The target is urease subunit beta: MSGSAAGYGTAPGAAPTIELNPGRRTTTLRVANTGDRAVQVGSHYHFFEVNPALSFDREAAWGMHLSIPSGLAVRFEPGDTREVELVDFGGRRVLFGFAGLTEGALDDPAVKAAALENLPVFLASNDALPEELN

The starting binder is a nanobody, numbered sequentially along its chain: QVQLQESGGGLVQAGGSLRLSCAASGTISSGNYMGWYRQAPGKEREFVATINYNGGTYYADSVKGRFTISRDNAKNTVYLQMNSLKPEDTAVYYCAVLQGFSVDEPELYAYWGQGTQVTVSS

Here is the predicted structure of the unmutated complex.
């Protein structure tokens, strides 16, 4: 592969999503519910912080929420695997709450670094609480 | 169900002070954020300040150093001490209970009060 021209980097079969407006960046992720209970995720929940039972490329979801109409939700049944489209949060991009992994500005590298540092502990948590946290 | 009642608004001269209160009734988990938003005529509702259960605070730049948010967990009450008030602080101030939110897009996970008018005369 060494010495391949730029055309090599544009290999057929992969059409990347190009964002014309950085505030409108989207991505598609494949999400598997590895738990034994349904998980429901609302339209503006920070997807990086969703229930650990949902398996996907977590870092790719940083600063994003489901690209669905405001107030709607996606339900992942036990054993379900499906693709979802995510979109960047707008505004000043400061988040609080959810699973407590952010607590600050999404665009602050220190905030993202802290969240990634805490992510393994979060993903390893087994919480018997009802609903989304099983 | 959570119900929120704001009080303490009114008319004040520029440079003056007001203290807003917001009492929450109903079930509130210890993990919730409480906060204040405001809306001036013809403008969108904007973030002012938030405080978590443990007392951690975050302020909009426009109010830092002038406003102080605090809470009394035993009374389920949040306060906004507003000092050095300016005419541009004139707005309806809304109390909110927030579980998880972007400061600019809180509505999906928030309970809101009815609002209290603050008017700052020049």
């Amino acid at each position: 592969m060494s010495g391949s021209a730029a055309g090599y980097g544009t290999a057929p079969g992969a059409a990347p999503t190009i964002e014309l407006n950085p505030g409108r960046r989207t991505t598609t992720l494949r999400v598997a519910n590895t738990g034994d209970r349904a998980v429901q995720v609302g339209s503006h929940y920070h997807f990086f912080e969703v229930n650990p039972a949902l398996s996907f490329d977590r870092e790719a979801a940083w600063g994003m929420h489901l690209s669905i109409p405001s107030g709607l939700a996606v339900r992942f049944e036990p054993g379900d695997t499906r693709e979802v489209e995510l979109v960047d949060f707008g505004g000043r991009r400061v988040l609080f709450g959810f699973a407590g992994l952010t607590e600050g500005a999404l665009d602050d590298p220190a905030v993202k670094a802290a969240a990634l540092e805490n992510l393994p502990v979060f993903l390893a948590s087994n919480d018997a609480l009802p609903e989304e946290l099983n | 169900q959570v119900q929120l009642q704001e009080s303490g608004g009114g008319l004040v001269q520029a440079g003056g002070s007001l203290r807003l209160s917001c009492a929450a009734s109903g079930t509130i988990s210890s993990g919730n954020y409480m906060g204040w938003y405001r809306q001036a005529p013809g403008k969108e509702r904007e973030f002012v300040a938030t405080i978590n259960y443990n007392g951690g605070t975050y302020y909009a730049d426009s109010v830092k150093g002038r406003f102080t948010i605090s809470r009394d967990n035993a009374k389920n009450t949040v306060y906004l001490q507003m000092n050095s008030l300016k005419p541009e602080d004139t707005a309806v101030y809304y109390c909110a209970v927030l579980q998880g939110f972007s400061v600019d897009e809180p509505e999906l996970y928030a309970y809101w009060g009815q609002g209290t008018q603050v008017t700052v005369s020049s």

All structures and binding effects described here are computed predictions, not measurements.

## Design 1: Asp104 and Glu107

The binder's CDR3 loop receives leucine in place of Asp104 and glutamine in place of Glu107. Asp104 lies against target Gly91 and Arg92, forming both a salt bridge with the arginine and a hydrogen bond to its backbone, while Glu107 has no consistent partner.

Predicted affinity falls sharply, and the starting sequence remains the baseline. The variant cannot be placed reliably on the target. Leucine's inability to make either polar bond is a likely cause, although the two edits are not separated.

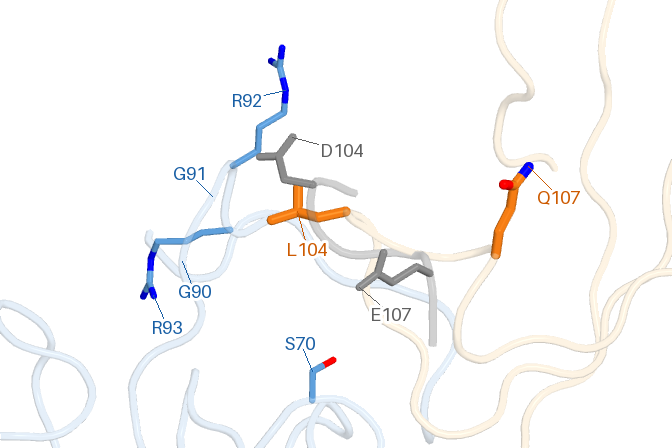
Leucine in place of Asp104 and glutamine in place of Glu107, with old side chains gray, new ones orange, and target residues including Gly91 and Arg92 blue. Throughout, dashed lines are the polar contacts of just the one model drawn; the text counts only contacts that most of the models share.

## Design 2: Val103

This design has isoleucine in place of Val103, a CDR3 residue that rests against target Arg92, Val94 and Phe96 and shares a backbone hydrogen bond with Val94.

The edit is computed to be favorable and enters the baseline. Isoleucine keeps the same partners and the same bond, so its extra carbon may simply fill this largely nonpolar site more completely.

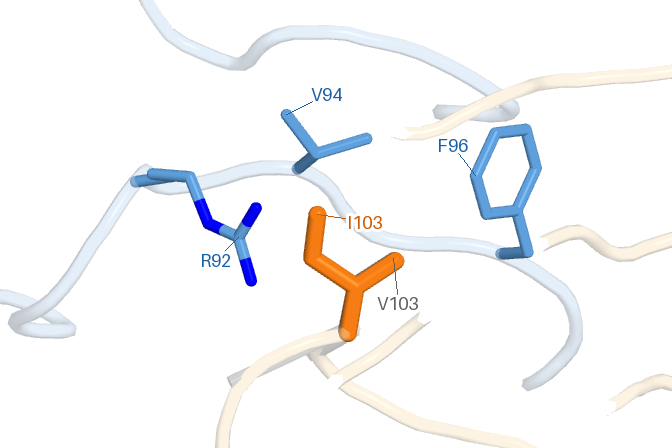
Isoleucine in place of Val103, with target Arg92, Val94 and Phe96.

## Design 3: Leu108

Further along CDR3, serine is put in place of Leu108, which contacts target His44.

The design is predicted to bind far worse than the baseline and is discarded. No dependable complex emerges. A small polar side chain may give up useful nonpolar contact, either with the target or within the binder's own loop.

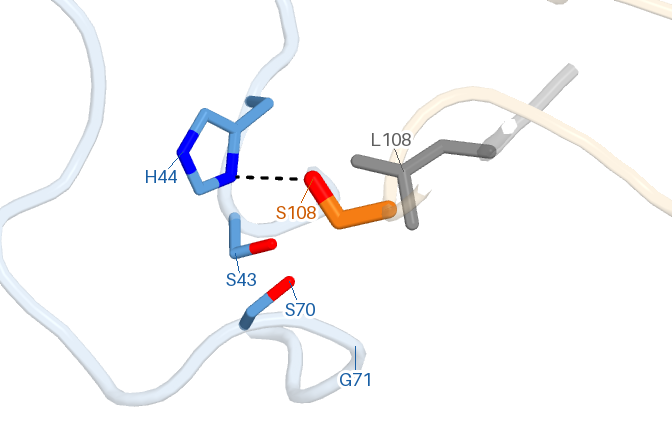
Serine in place of Leu108, with target Ser43, His44, Ser70 and Gly71.

## Design 4: Thr50 and Ile103

Valine in place of Thr50 is combined with leucine in place of Ile103. Both outgoing residues touch target Phe96, Thr50 doing so from CDR2, and Ile103 also meets target Arg92 and Val94.

The pair is computed to be strongly unfavorable and is not kept. The binding geometry becomes uncertain. Leucine lacks the beta branching of valine and isoleucine, which may support the extended backbone at position 103, but this design alone cannot assign the loss to either edit.

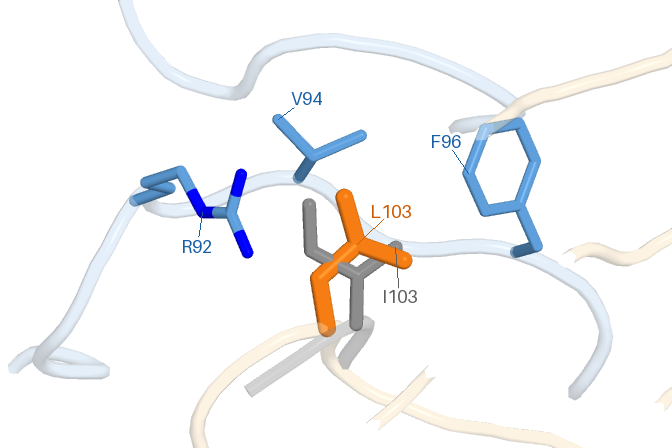
Leucine in place of Ile103, with target Arg92, Val94 and Phe96.

## Design 5: Tyr33 and Leu108

Here the binder carries glutamate in place of Tyr33 and lysine in place of Leu108. Tyr33, in CDR1, lies against target Phe96, Gly97 and Glu103 and hydrogen bonds to that glutamate. Leu108 touches target His44.

Predicted affinity falls steeply, leaving the baseline unchanged. With no reliable structure, the explanation is tentative: the new glutamate could repel target Glu103, and both edits put charge where an uncharged side chain had packed.

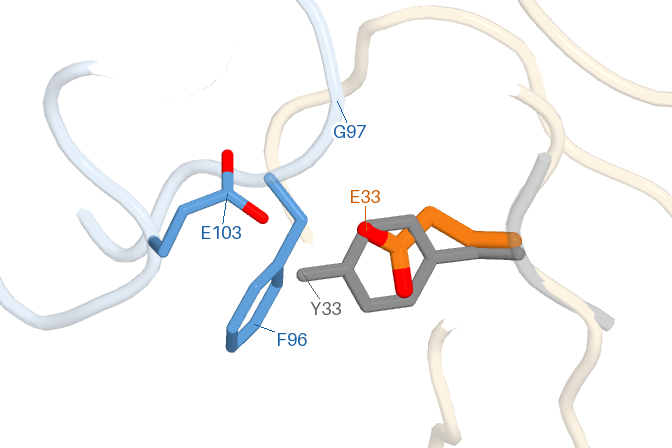
Glutamate in place of Tyr33, with target Phe96, Gly97 and Glu103.

## Design 6: Tyr58 and Phe101

The edits are phenylalanine in place of Tyr58 in CDR2 and leucine in place of Phe101 in CDR3. Tyr58 contacts target Val94 and Phe96, while Phe101 both touches Phe96 and pairs with its backbone.

This variant is predicted to bind much worse and is set aside. Its position on the target is unresolved. Loss of the aromatic ring at 101 could loosen the packing around target Phe96, though the missing tyrosine hydroxyl may also matter.

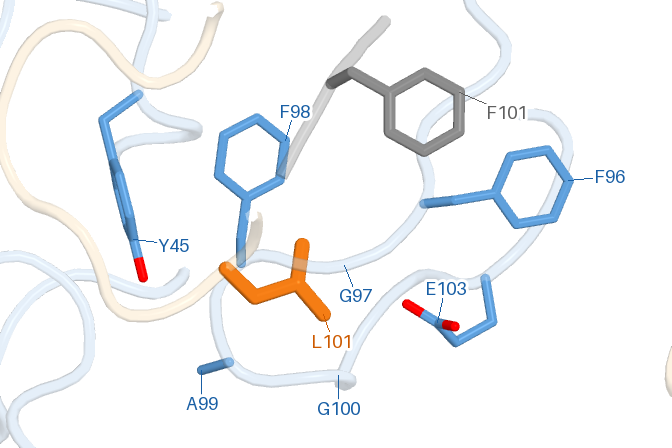
Leucine in place of Phe101, overlaid on the baseline pose, with target residues including Phe96, Gly97 and Phe98.

## Design 7: Gly100 and Glu105

CDR3 takes threonine in place of Gly100 and tyrosine in place of Glu105. The glycine only grazes target Phe96, Gly97 and Phe98, and the glutamate has marginal contact with target His44 and Phe89.

Together the edits are computed to be highly unfavorable, and the baseline stands. Thr100 now rests on target Gly97 and Phe98, while Tyr105 meets target His44 and Gly90 and hydrogen bonds to Arg24. These added contacts do not explain the loss. One possibility is that the loop needs glycine's flexibility.

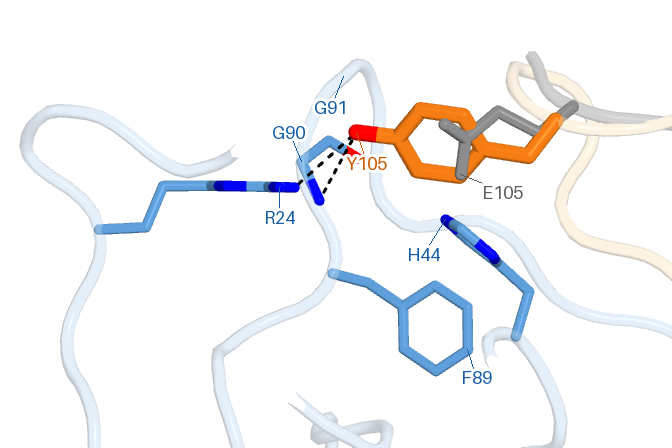
Tyrosine in place of Glu105, with target residues including Arg24, His44 and Gly90.

## Design 8: Gly100 and Leu108

Tyrosine in place of Gly100 accompanies isoleucine in place of Leu108. In the baseline, the glycine skims target residues 96 to 98 and the leucine leans on target His44.

There is a large fall in predicted affinity, so neither edit is retained. No well-defined complex is obtained. As in design 7, a side chain at 100 may distort the loop, but the altered branching at 108 could contribute.

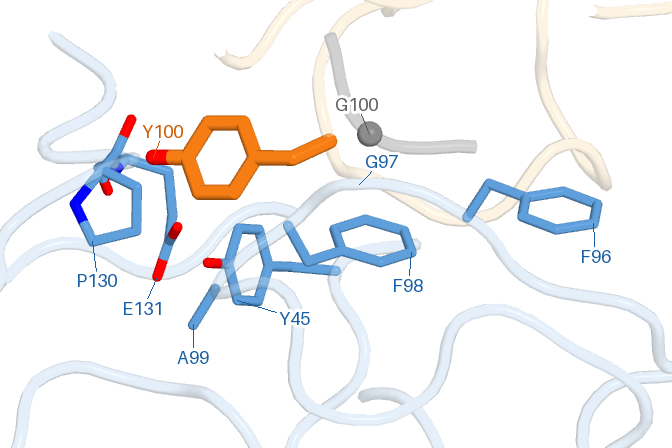
Tyrosine in place of Gly100, overlaid on the baseline pose, with target residues including Phe96, Gly97 and Phe98.

## Design 9: Thr50 and Ser102

Valine in place of Thr50 returns, now with glutamate in place of Ser102 in CDR3. Thr50 touches target Phe96, and Ser102 touches only target Phe89.

The design is predicted to bind better, and both edits join Ile103 in the baseline. Val50 keeps the Phe96 contact. Glu102 reaches target Phe89, Gly91, Arg93 and Leu95 and hydrogen bonds to the backbone of Arg92, Arg93 and Val94. A carboxylate is well suited to a run of backbone NH groups, which plausibly explains the gain, although neither edit is tested alone. That valine is tolerated here also points toward Leu103 as the difficulty in design 4.

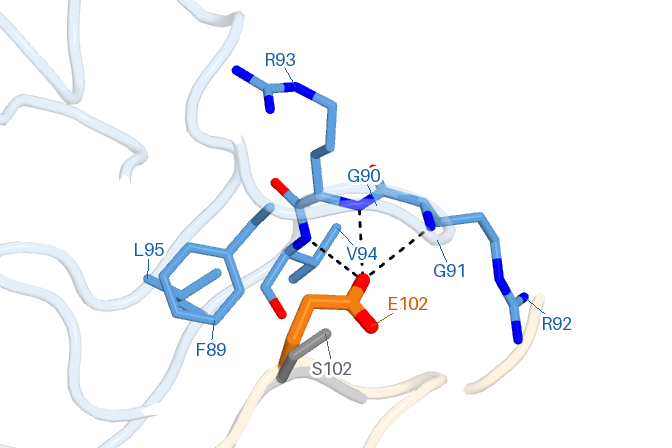
Glutamate in place of Ser102, with the target loop from Phe89 to Leu95.

## Design 10: Phe101 and Asp104

This design pairs leucine in place of Phe101 with arginine in place of Asp104. Phe101 sits against target Phe96, and Asp104 supplies the salt bridge to target Arg92.

Predicted affinity falls far below that of the baseline, which is kept. The binder has no clear placement. Arginine would bring like charges together at target Arg92, while the second edit again removes an aromatic neighbor of Phe96, and either could be responsible.

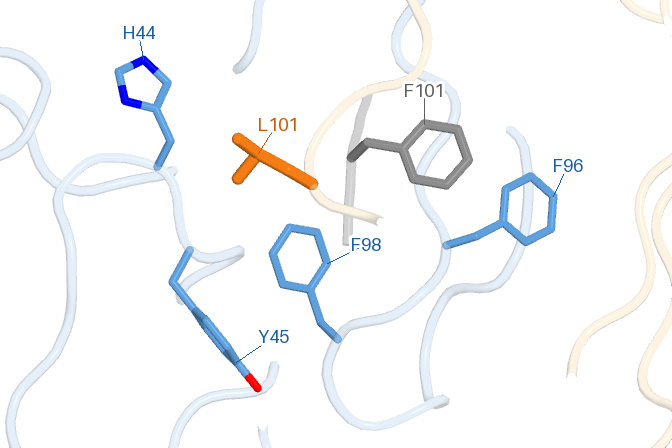
Leucine in place of Phe101, with target His44, Tyr45, Phe96 and Phe98.

## Design 11: Glu102 and Ile103

Aspartate is put in place of Glu102, and proline in place of Ile103. Glu102 bonds to the backbone of target residues 92 to 94, while Ile103 contacts target Arg92, Val94 and Phe96 and pairs with the Val94 backbone.

The combination is computed to be very unfavorable and is dropped. No trustworthy arrangement is found. Aspartate may be too short to reach the same backbone groups, and proline has no amide hydrogen to donate in backbone pairing.

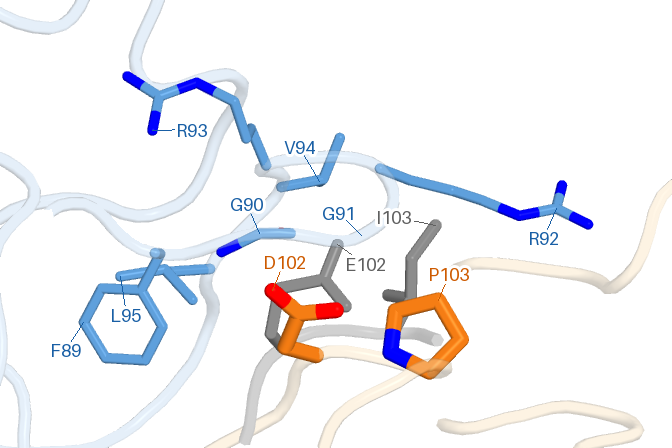
Aspartate in place of Glu102 and proline in place of Ile103, with target Phe89 through Leu95.

## Design 12: Tyr33

The single edit is lysine in place of Tyr33, which contacts target Phe96 and Gly97 and hydrogen bonds to target Glu103.

The variant is predicted to bind far worse and is not carried forward. Its contacts cannot be assigned with confidence. Although lysine could in principle pair with the target glutamate, complementary charge apparently does not replace the packing and hydrogen bond geometry of tyrosine.

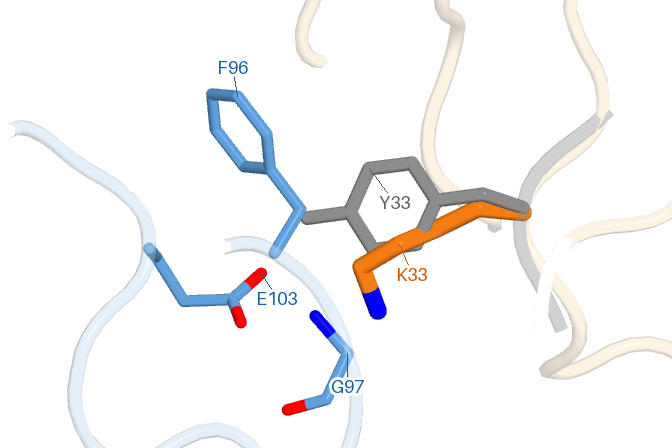
Lysine in place of Tyr33, overlaid on the baseline pose, with target Phe96, Gly97 and Glu103.

## Design 13: Tyr58 and Asp104

Glutamine in place of Tyr58 is tried with tyrosine in place of Asp104. Tyr58 spans target Val94 and Phe96, and Asp104 holds target Arg92 by both side chain and backbone.

Predicted affinity falls substantially, and the baseline is retained. Gln58 touches only Phe96, while Tyr104 lies against Arg92 and Val94 without either polar bond. Elsewhere, binder Val50 loses target Phe96, and binder Glu102 loses target Phe89 and Gly91 while gaining Val94. The edits seem to unsettle their neighbors as well as removing the salt bridge.

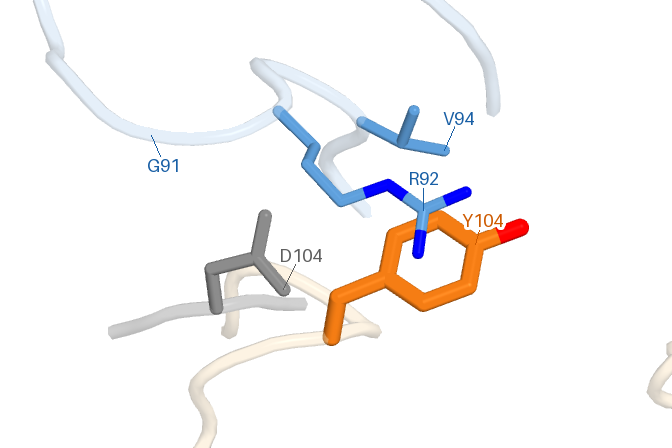
Tyrosine in place of Asp104, with target Gly91, Arg92 and Val94.

## Design 14: Ser29

CDR1 receives isoleucine in place of Ser29, which makes no persistent contact with the target.

The edit is computed to be unfavorable and is left out. Isoleucine likewise finds no steady partner, so the contacts offer no explanation, though an indirect effect on loop shape is possible.

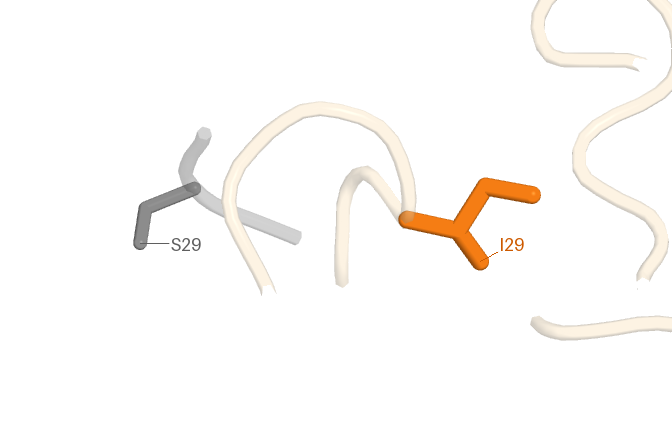
Isoleucine in place of Ser29, with the baseline binder overlaid on the new pose and no target residue near enough to draw.

## Design 15: Tyr33 and Leu108

Serine in place of Tyr33 is combined with lysine in place of Leu108. Tyr33 engages target Phe96, Gly97 and Glu103, and in the current baseline Leu108 rests on target Gly71.

This design is predicted to bind much worse, and neither edit is adopted. Ser33 only brushes Phe96 and Gly97, while Lys108 still reaches Gly71. Binder Asn52 gains a hydrogen bond to target Glu103, but binder Ile103 loses target Phe96. Thinner packing around that phenylalanine is a likely cause, without excluding a cost from the lysine.

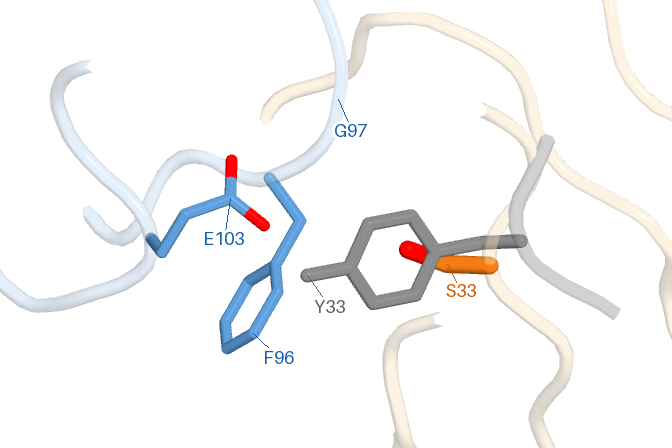
Serine in place of Tyr33, with target Phe96, Gly97 and Glu103.

## Design 16: Phe101 and Ile103

The binder takes lysine in place of Phe101 and glutamate in place of Ile103. Both outgoing residues contact target Phe96, and their backbones pair with target Phe96 and Val94, respectively.

Predicted affinity falls heavily, so the baseline holds. No credible bound structure results, probably because burying charged groups against this nonpolar patch is costly.

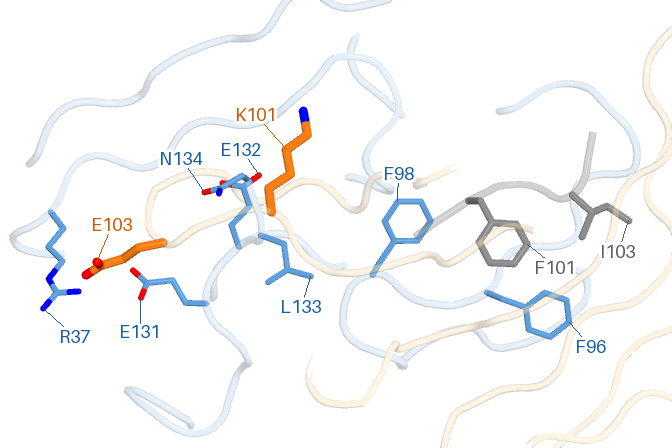
Lysine in place of Phe101 and glutamate in place of Ile103, overlaid on the baseline pose, with target residues including Phe96, Phe98 and Glu132.

## What the predictions favor

The best design overall is design 9, with valine in place of Thr50, glutamate in place of Ser102 and isoleucine in place of Val103. It is predicted to bind far better than the starting nanobody, and its interface is modelled with confidence.

Its sequence is: QVQLQESGGGLVQAGGSLRLSCAASGTISSGNYMGWYRQAPGKEREFVAVINYNGGTYYADSVKGRFTISRDNAKNTVYLQMNSLKPEDTAVYYCAVLQGFEIDEPELYAYWGQGTQVTVSS

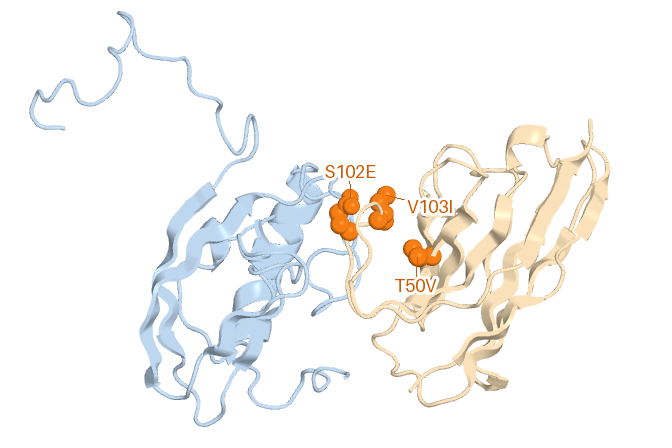
The final complex, with the target pale blue, the binder pale orange, and side chains that differ from the start as orange spheres.

The predictions favor a binder whose CDR3 follows the target's backbone, with binder Gln99, Phe101 and Ile103 hydrogen bonded to target Phe98, Phe96 and Val94. Around target Phe96 they favor aromatic and nonpolar side chains. The clearest evidence is for tyrosine at binder position 33 and isoleucine at 103, while support for Val50, Tyr58 and Phe101 comes only from paired edits. Two acidic binder residues complete the interface: Glu102 against the backbone of target residues 92 to 94, and Asp104 against target Arg92.

The predictions also favor keeping binder Leu108, Ser29 and, less certainly, Gly100. They argue against placing charged or much smaller side chains around target Phe96, removing the acid at binder position 104, or combining a shorter acid at 102 with proline at 103. Additional contacts alone do not ensure a higher predicted affinity.